The target is the bacterial tagatose-1-phosphate kinase TagK.

Target sequence: MIHTLTLNTAIDMNIFCDPLQPAAVNRTRQTEYCPNGKGVNVSLVLHHYQQPTHVMGIFGGFTGRYIVEELRKQHINVTPAWVAEPTRINIFINDGSDEYKLVKSRRAD

Starting binder sequence: SGYKYKARLQSPKTLVFTFEEYADAKDIKSAIQYYKDFRKNSGLKIKRIIVNANVKDPKKFRQNLMPLLFKYLTDDEDADIAIFIID

This is the structural model for those sequences.
Amino acid sequence: MIHTLTLNTAIDMNIFCDPLQPAAVNRTRQTEYCPNGKGVNVSLVLHHYQQPTHVMGIFGGFTGRYIVEELRKQHINVTPAWVAEPTRINIFINDGSDEYKLVKSRRAD
Amino acid sequence: SGYKYKARLQSPKTLVFTFEEYADAKDIKSAIQYYKDFRKNSGLKIKRIIVNANVKDPKKFRQNLMPLLFKYLTDDEDADIAIFIID
């Protein structure tokens, strides 16, 4: 059994839109939310290949609850540790020609 | 005397800790400090920690491990480490 432990879990918010315009409302064509974290990703791969795995990690807020619920819907066992600060959201914007990456600084406890 | 684990550098980015049958919370805390000292002294950027939990009670061991990591492994440079526990 391989237990993975992720200290810095995240949701990846992947946004697809037309070229970004400053000082305007920019509408998205498509938005996707994917659980992320180095250990979480390893467990997702192990689970896809039907290898026994268990996710452990630090989660917080509605974003952390979202990740835990999504993993459990896929029948992946999860043992979360809960903190007050919400699990961060990384934002990736693809506007057809460029990719923009907005990532929050590491959790400061 | 010594603590109930052995540490080994498997590659420039991977440390392996093998815990003995009766290892407990004090041994886990010592291993965390070993990693911190190793990082500081070696200058290597560790990306993976493998924990071979050859312990009597793996569930209790994991229950001890989680809060100790949260309490003592708090530096920004440690946030990107992937930890794998094999029992």

All structures and binding outcomes here are computed predictions, not laboratory measurements.

What happens when the starting binder takes I to H at position 81 and D to F at position 87?

Prediction: Computed binding goes down. Both original loop residues only graze the target, I81 at L5 and D87 at M1 and H3. The candidate cannot be placed reliably, so its contacts offer no explanation.

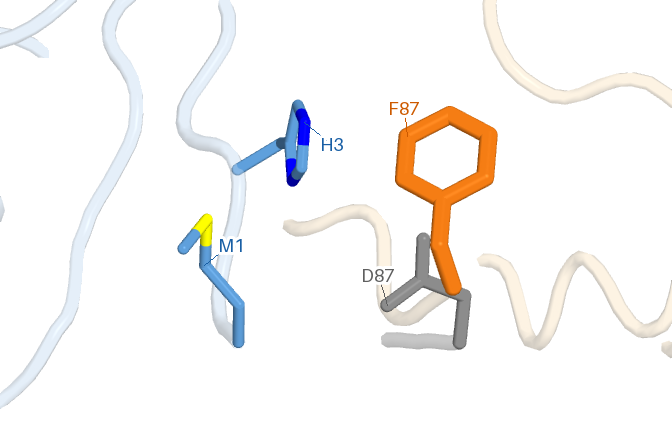
D to F at position 87, with the old side chain gray, the new one orange, and target M1 and H3 blue. In every panel, a dashed line is a polar contact in that particular model; a bond that most other predictions lack is treated as absent in the text.

How does the binder fare with R to I at position 62, A to Q at position 82 and F to I at position 84?

Prediction: The set is predicted to be tolerated, without gain. In helix 2, I62 still rests against target H3 and M56 but lacks arginine's hydrogen bond to H3. In strand 4, Q82 reaches target K38 and V42, while I84 makes little contact. Opposing effects may cancel.

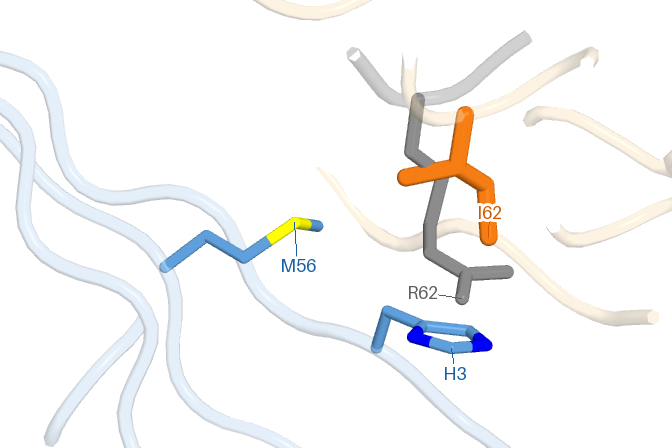
R to I at position 62, beside target H3 and M56.

What follows from M to Y at position 66 and F to Y at position 70?

Prediction: Computed binding holds about level. Y66 retains methionine's contacts with target L5 and M56. Y70 keeps target I58 and exchanges V83 for L5, L7 and A81, while binder R62 loses its hydrogen bond. This nonpolar patch seems to accept tyrosines without rewarding them.

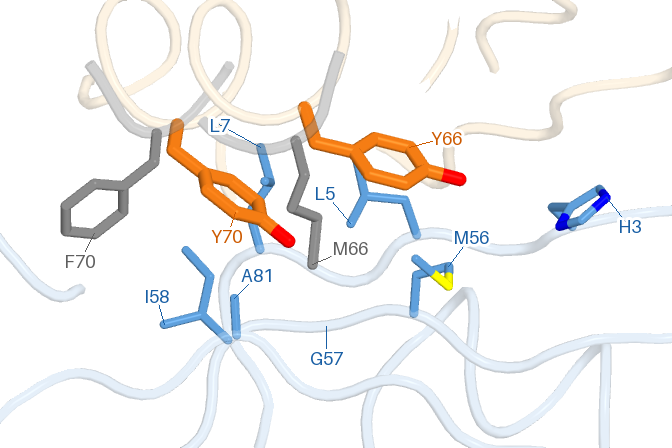
Tyrosine substitutions at positions 66 and 70, among target L5, L7, M56 and I58.

What does F to I at position 84 do alone?

Prediction: It is expected to enhance affinity, and this candidate becomes the running best. Phenylalanine lies against target T4 and V42, isoleucine against V42 only, and binder I83 now reaches target L7. A beta-branched residue may better suit this strand, which pairs with the target's backbone.

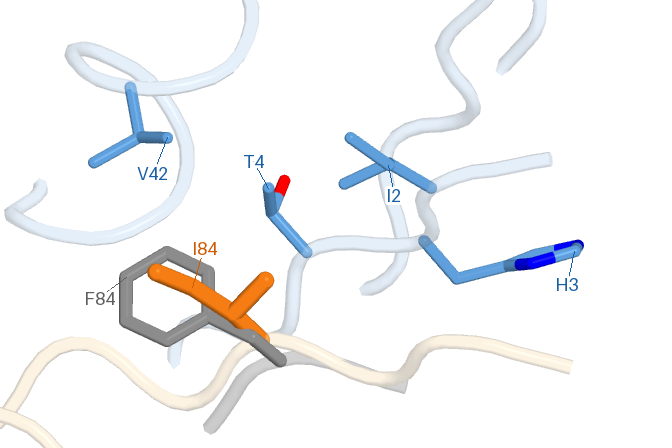
F to I at position 84, near target T4 and V42.

With I84 in place, what comes of L to M at position 73, D to W at position 76 and A to M at position 82?

Prediction: The combination is predicted to be damaging. Positions 73 and 76 keep their respective target partners, L7 and R106. M82 extends beyond target K38 to V42, which binder I84 no longer contacts. Crowding is plausible, though no substitution is isolated.

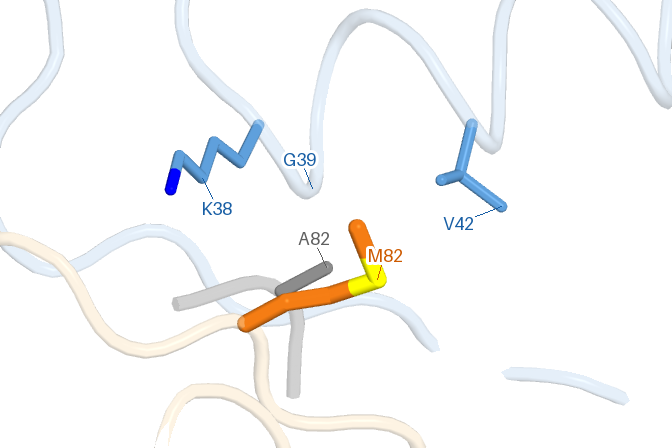
A to M at position 82, with target K38, G39 and V42.

How does D to T at position 80 affect the running best?

Prediction: Computed binding goes down sharply. The loop aspartate sits against target K38, whereas the threonine candidate has no dependable bound structure. Negative charge beside that lysine may matter.

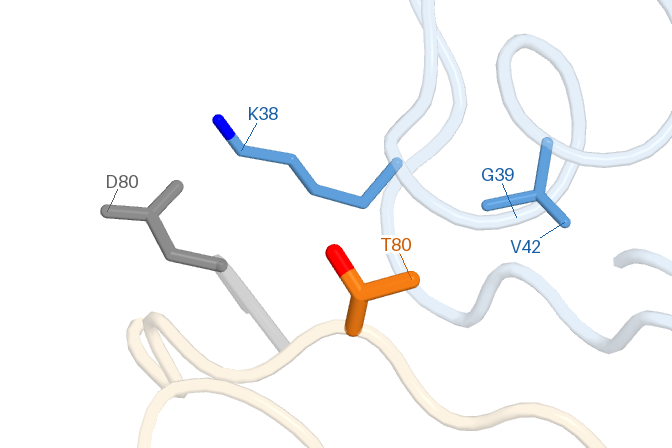
D to T at position 80, overlaid on the earlier pose near target K38.

What is the effect of D to M at position 87?

Prediction: It is expected to reduce affinity. Aspartate only brushes target M1 and H3; methionine forms a backbone hydrogen bond with the first and leans on the second. However, binder R62, M66 and D80 lose packing against target H3, G57 and K38, respectively, which may outweigh those gains.

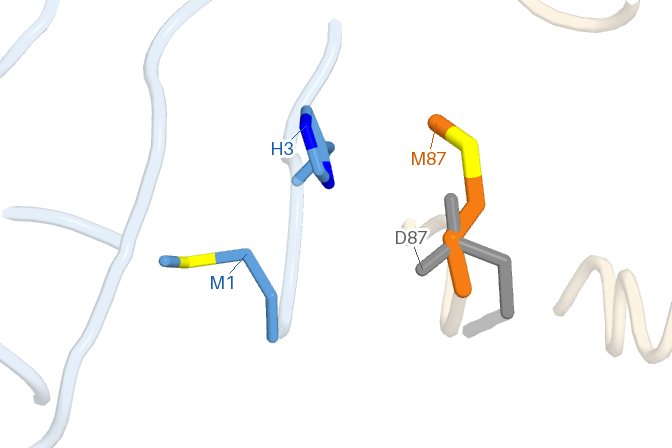
D to M at position 87, beside target M1 and H3.

Does A to D at position 79 change computed binding?

Prediction: Hardly at all, so the running best stands. Alanine contacts target N8, while aspartate adds a hydrogen bond there and salt bridges to target R88 and R106. The cost of stripping water from these charges may offset their attraction.

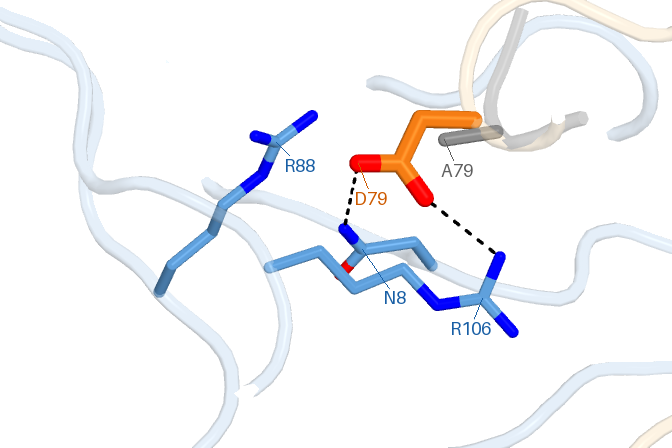
A to D at position 79, with target N8, R88 and R106.

What results from L to A at position 73, D to G at position 75 and I to A at position 83?

Prediction: Together they are predicted to be severely damaging. A83 preserves the backbone hydrogen bond to target L5, but both alanines give up packing against target L7. Position 75 has no lasting contact either way. Lost nonpolar cover is a likely cause, and glycine may also loosen the loop.

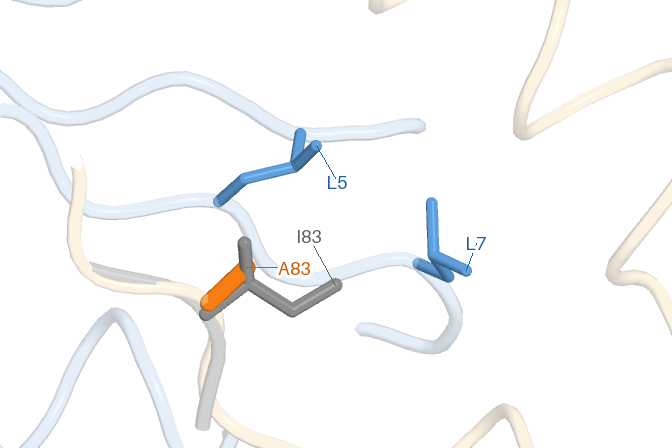
I to A at position 83, beside target L5 and L7.

How do I to N at position 85 and D to V at position 87 compare with the running best?

Prediction: Computed binding goes far down, and the candidate's placement is uncertain. I85 meets target H3 through both backbone and side chain, whereas D87 is peripheral. Polar asparagine may suit the paired strand poorly, but valine could share responsibility.

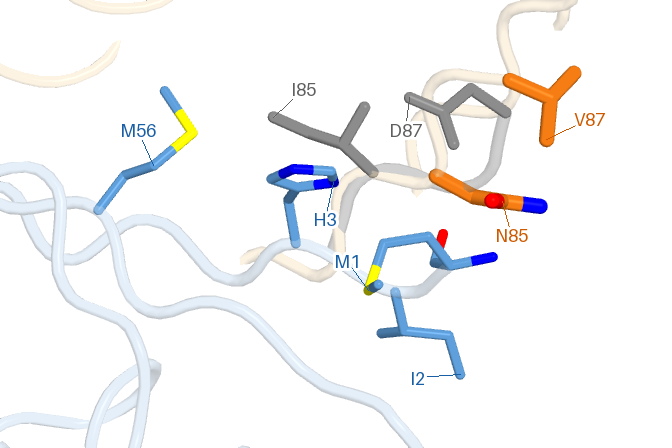
Asparagine and valine substitutions at positions 85 and 87, overlaid on the earlier pose near target M1, H3 and M56.

What if the only substitution is A to Q at position 82?

Prediction: Reduced affinity is expected. Alanine touches target K38; glutamine also reaches target V42, and binder I84 loses that contact. The two positions appear to compete for space, which may explain why I84 brings no net gain in the earlier candidate containing Q82.

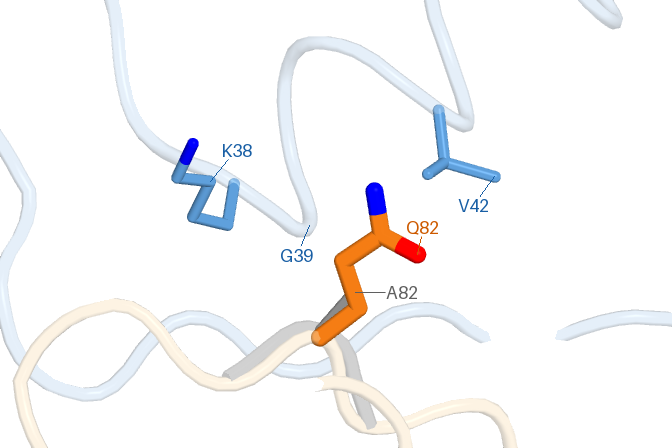
A to Q at position 82, with target K38, G39 and V42.

How does the running best respond to D to I at position 80?

Prediction: The substitution is expected to reduce affinity greatly. The aspartate beside target K38 is gone, and no trustworthy binding arrangement emerges. Isoleucine and threonine are both uncharged and beta-branched, so either charge or loop shape could be responsible.

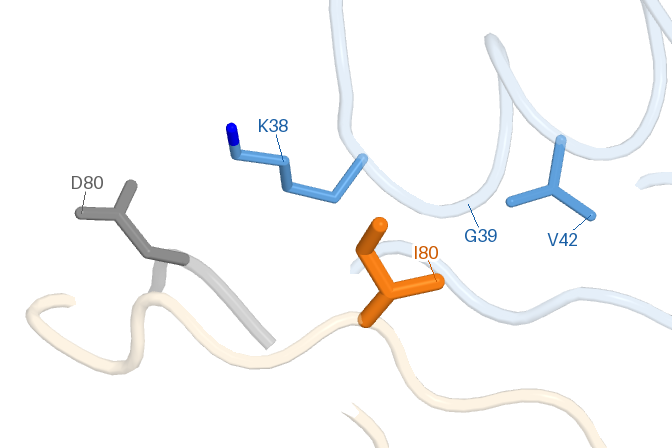
D to I at position 80, overlaid on the earlier pose near target K38.

What do I to S at position 84 and I to N at position 85 do together?

Prediction: They are predicted to be highly damaging. The isoleucines contact target V42 and H3, while their polar replacements leave the binder without a reliable placement. This strand probably needs nonpolar side chains, although neither substitution is tested alone.

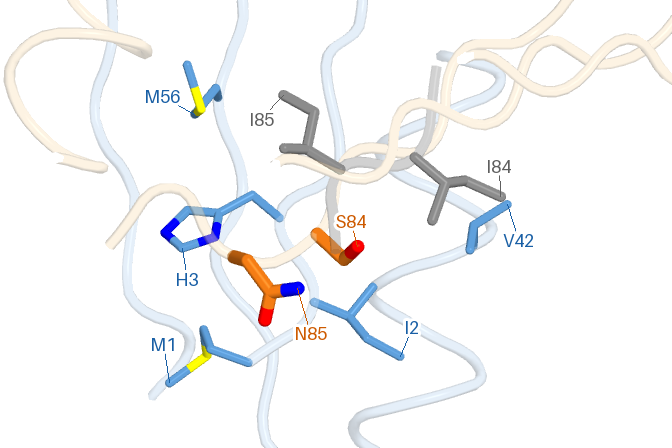
Serine and asparagine substitutions at positions 84 and 85, overlaid on the earlier pose near target H3, V42 and M56.

What happens with L to A at position 69 and Y to E at position 72?

Prediction: Computed binding goes up, and both helix 2 substitutions join the running best. Position 69 shifts its contact from target L5 to L7, while neither residue at position 72 engages the target steadily. The helix may settle more comfortably, but the two contributions cannot be separated.

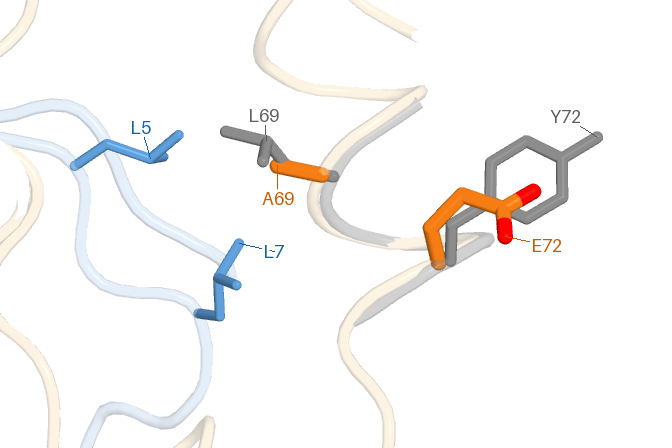
Alanine and glutamate substitutions at positions 69 and 72, with target L5 and L7.

What comes of K to E at position 47, R to N at position 48 and D to T at position 78?

Prediction: This candidate is predicted to be advantageous and becomes the running best. T78 meets target L7, where aspartate has no stable partner. Positions 47 and 48 make no steady contact before or after, though shedding positive charge may help near the target's basic residues.

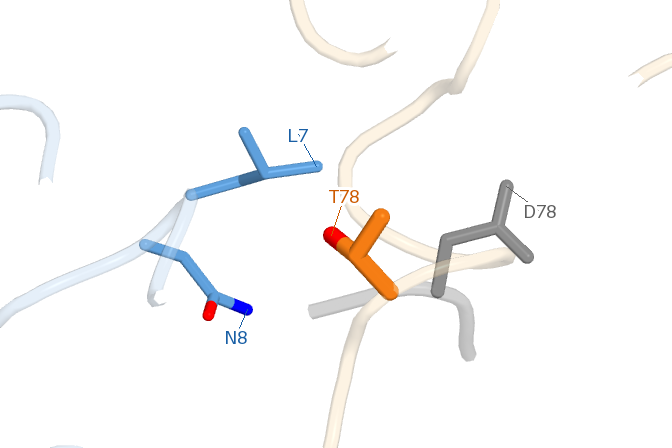
D to T at position 78, beside target L7 and N8.

How does A to V at position 79 fare?

Prediction: It is expected to reduce affinity. Alanine now only skims target N8 and R106, and valine just brushes these plus target K38 and R88. Such faint contacts do not explain the decline.

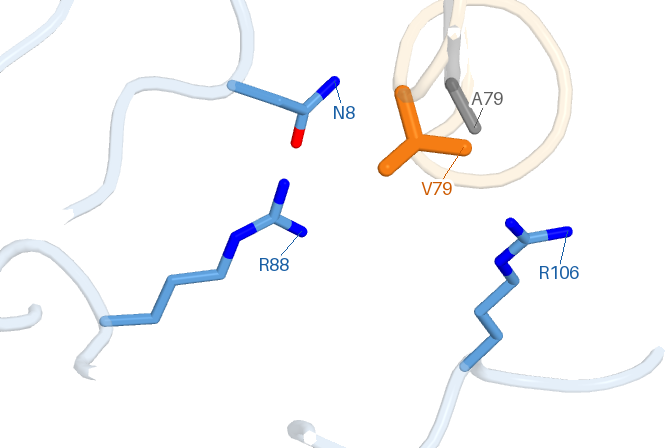
A to V at position 79, with target N8, R88 and R106.

What follows from R to N at position 62, M to V at position 66 and A to F at position 82?

Prediction: Computed binding goes down steeply. N62 keeps target M56 but loses H3, hydrogen bond included, and V66 no longer reaches target I58 or A81. F82 takes over target V42 from binder I84, echoing the other large residues at position 82. Each change may contribute.

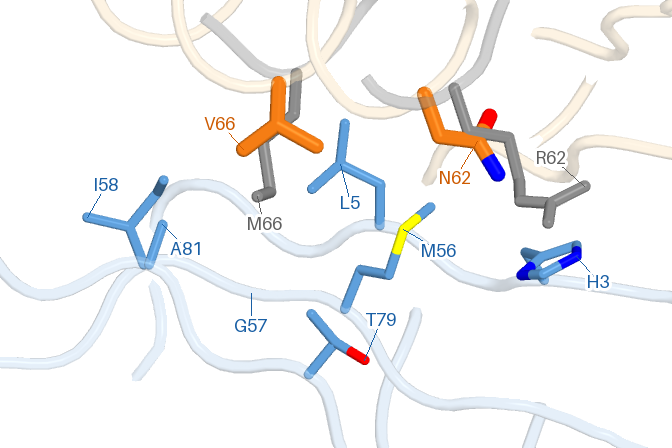
Asparagine and valine substitutions at positions 62 and 66, among target H3, M56, I58 and A81.

What is the effect of L to F at position 73, T to K at position 78 and A to E at position 79?

Prediction: Expected affinity is essentially unchanged, and the running best stays. F73 contacts target L7 more fully than leucine, and K78 maintains threonine's contact there. E79 adds salt bridges to target R88 and R106, which again bring no evident benefit.

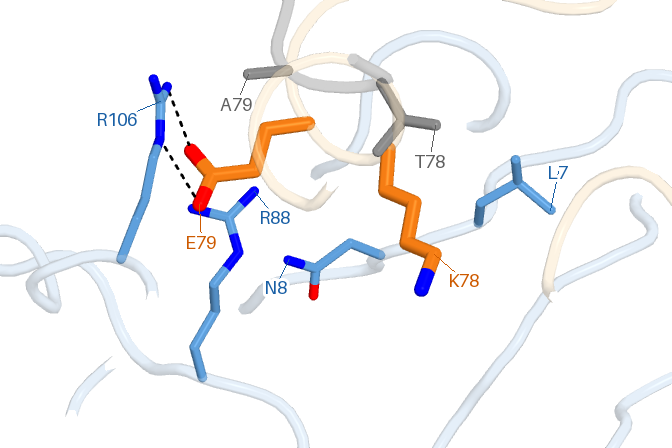
Lysine and glutamate substitutions at positions 78 and 79, with target L7, R88 and R106.

The overall best design carries E47, N48, A69, E72, T78 and I84, and its computed binding is far better than the starting binder's.

Final sequence: SGYKYKARLQSPKTLVFTFEEYADAKDIKSAIQYYKDFRKNSGLKIENIIVNANVKDPKKFRQNLMPLAFKELTDDETADIAIIIID

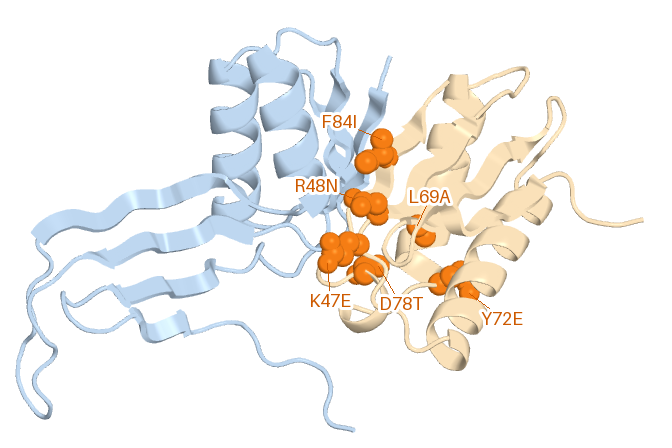
The final complex, with the target pale blue, the binder pale orange and side chains that differ from the start as orange spheres.

The predictions favor a binder strand whose I83 and I85 pair with the backbone of target L5 and H3, with isoleucine at position 84 against target V42. Beside target K38, they favor aspartate at position 80 and a small alanine at position 82. In helix 2, R62 hydrogen-bonds to target H3, while large nonpolar or aromatic residues at positions 66 and 70 cover the patch around target M56 and I58. Binder A69 and T78 contact target L7, and a less positive binder may also help.

The predictions argue against bulk at position 82, small or polar replacements for the strand isoleucines, loss of D80, valine at position 79 and hydrophobic residues at position 87. Extra salt bridges from position 79 are tolerated but bring no predicted gain.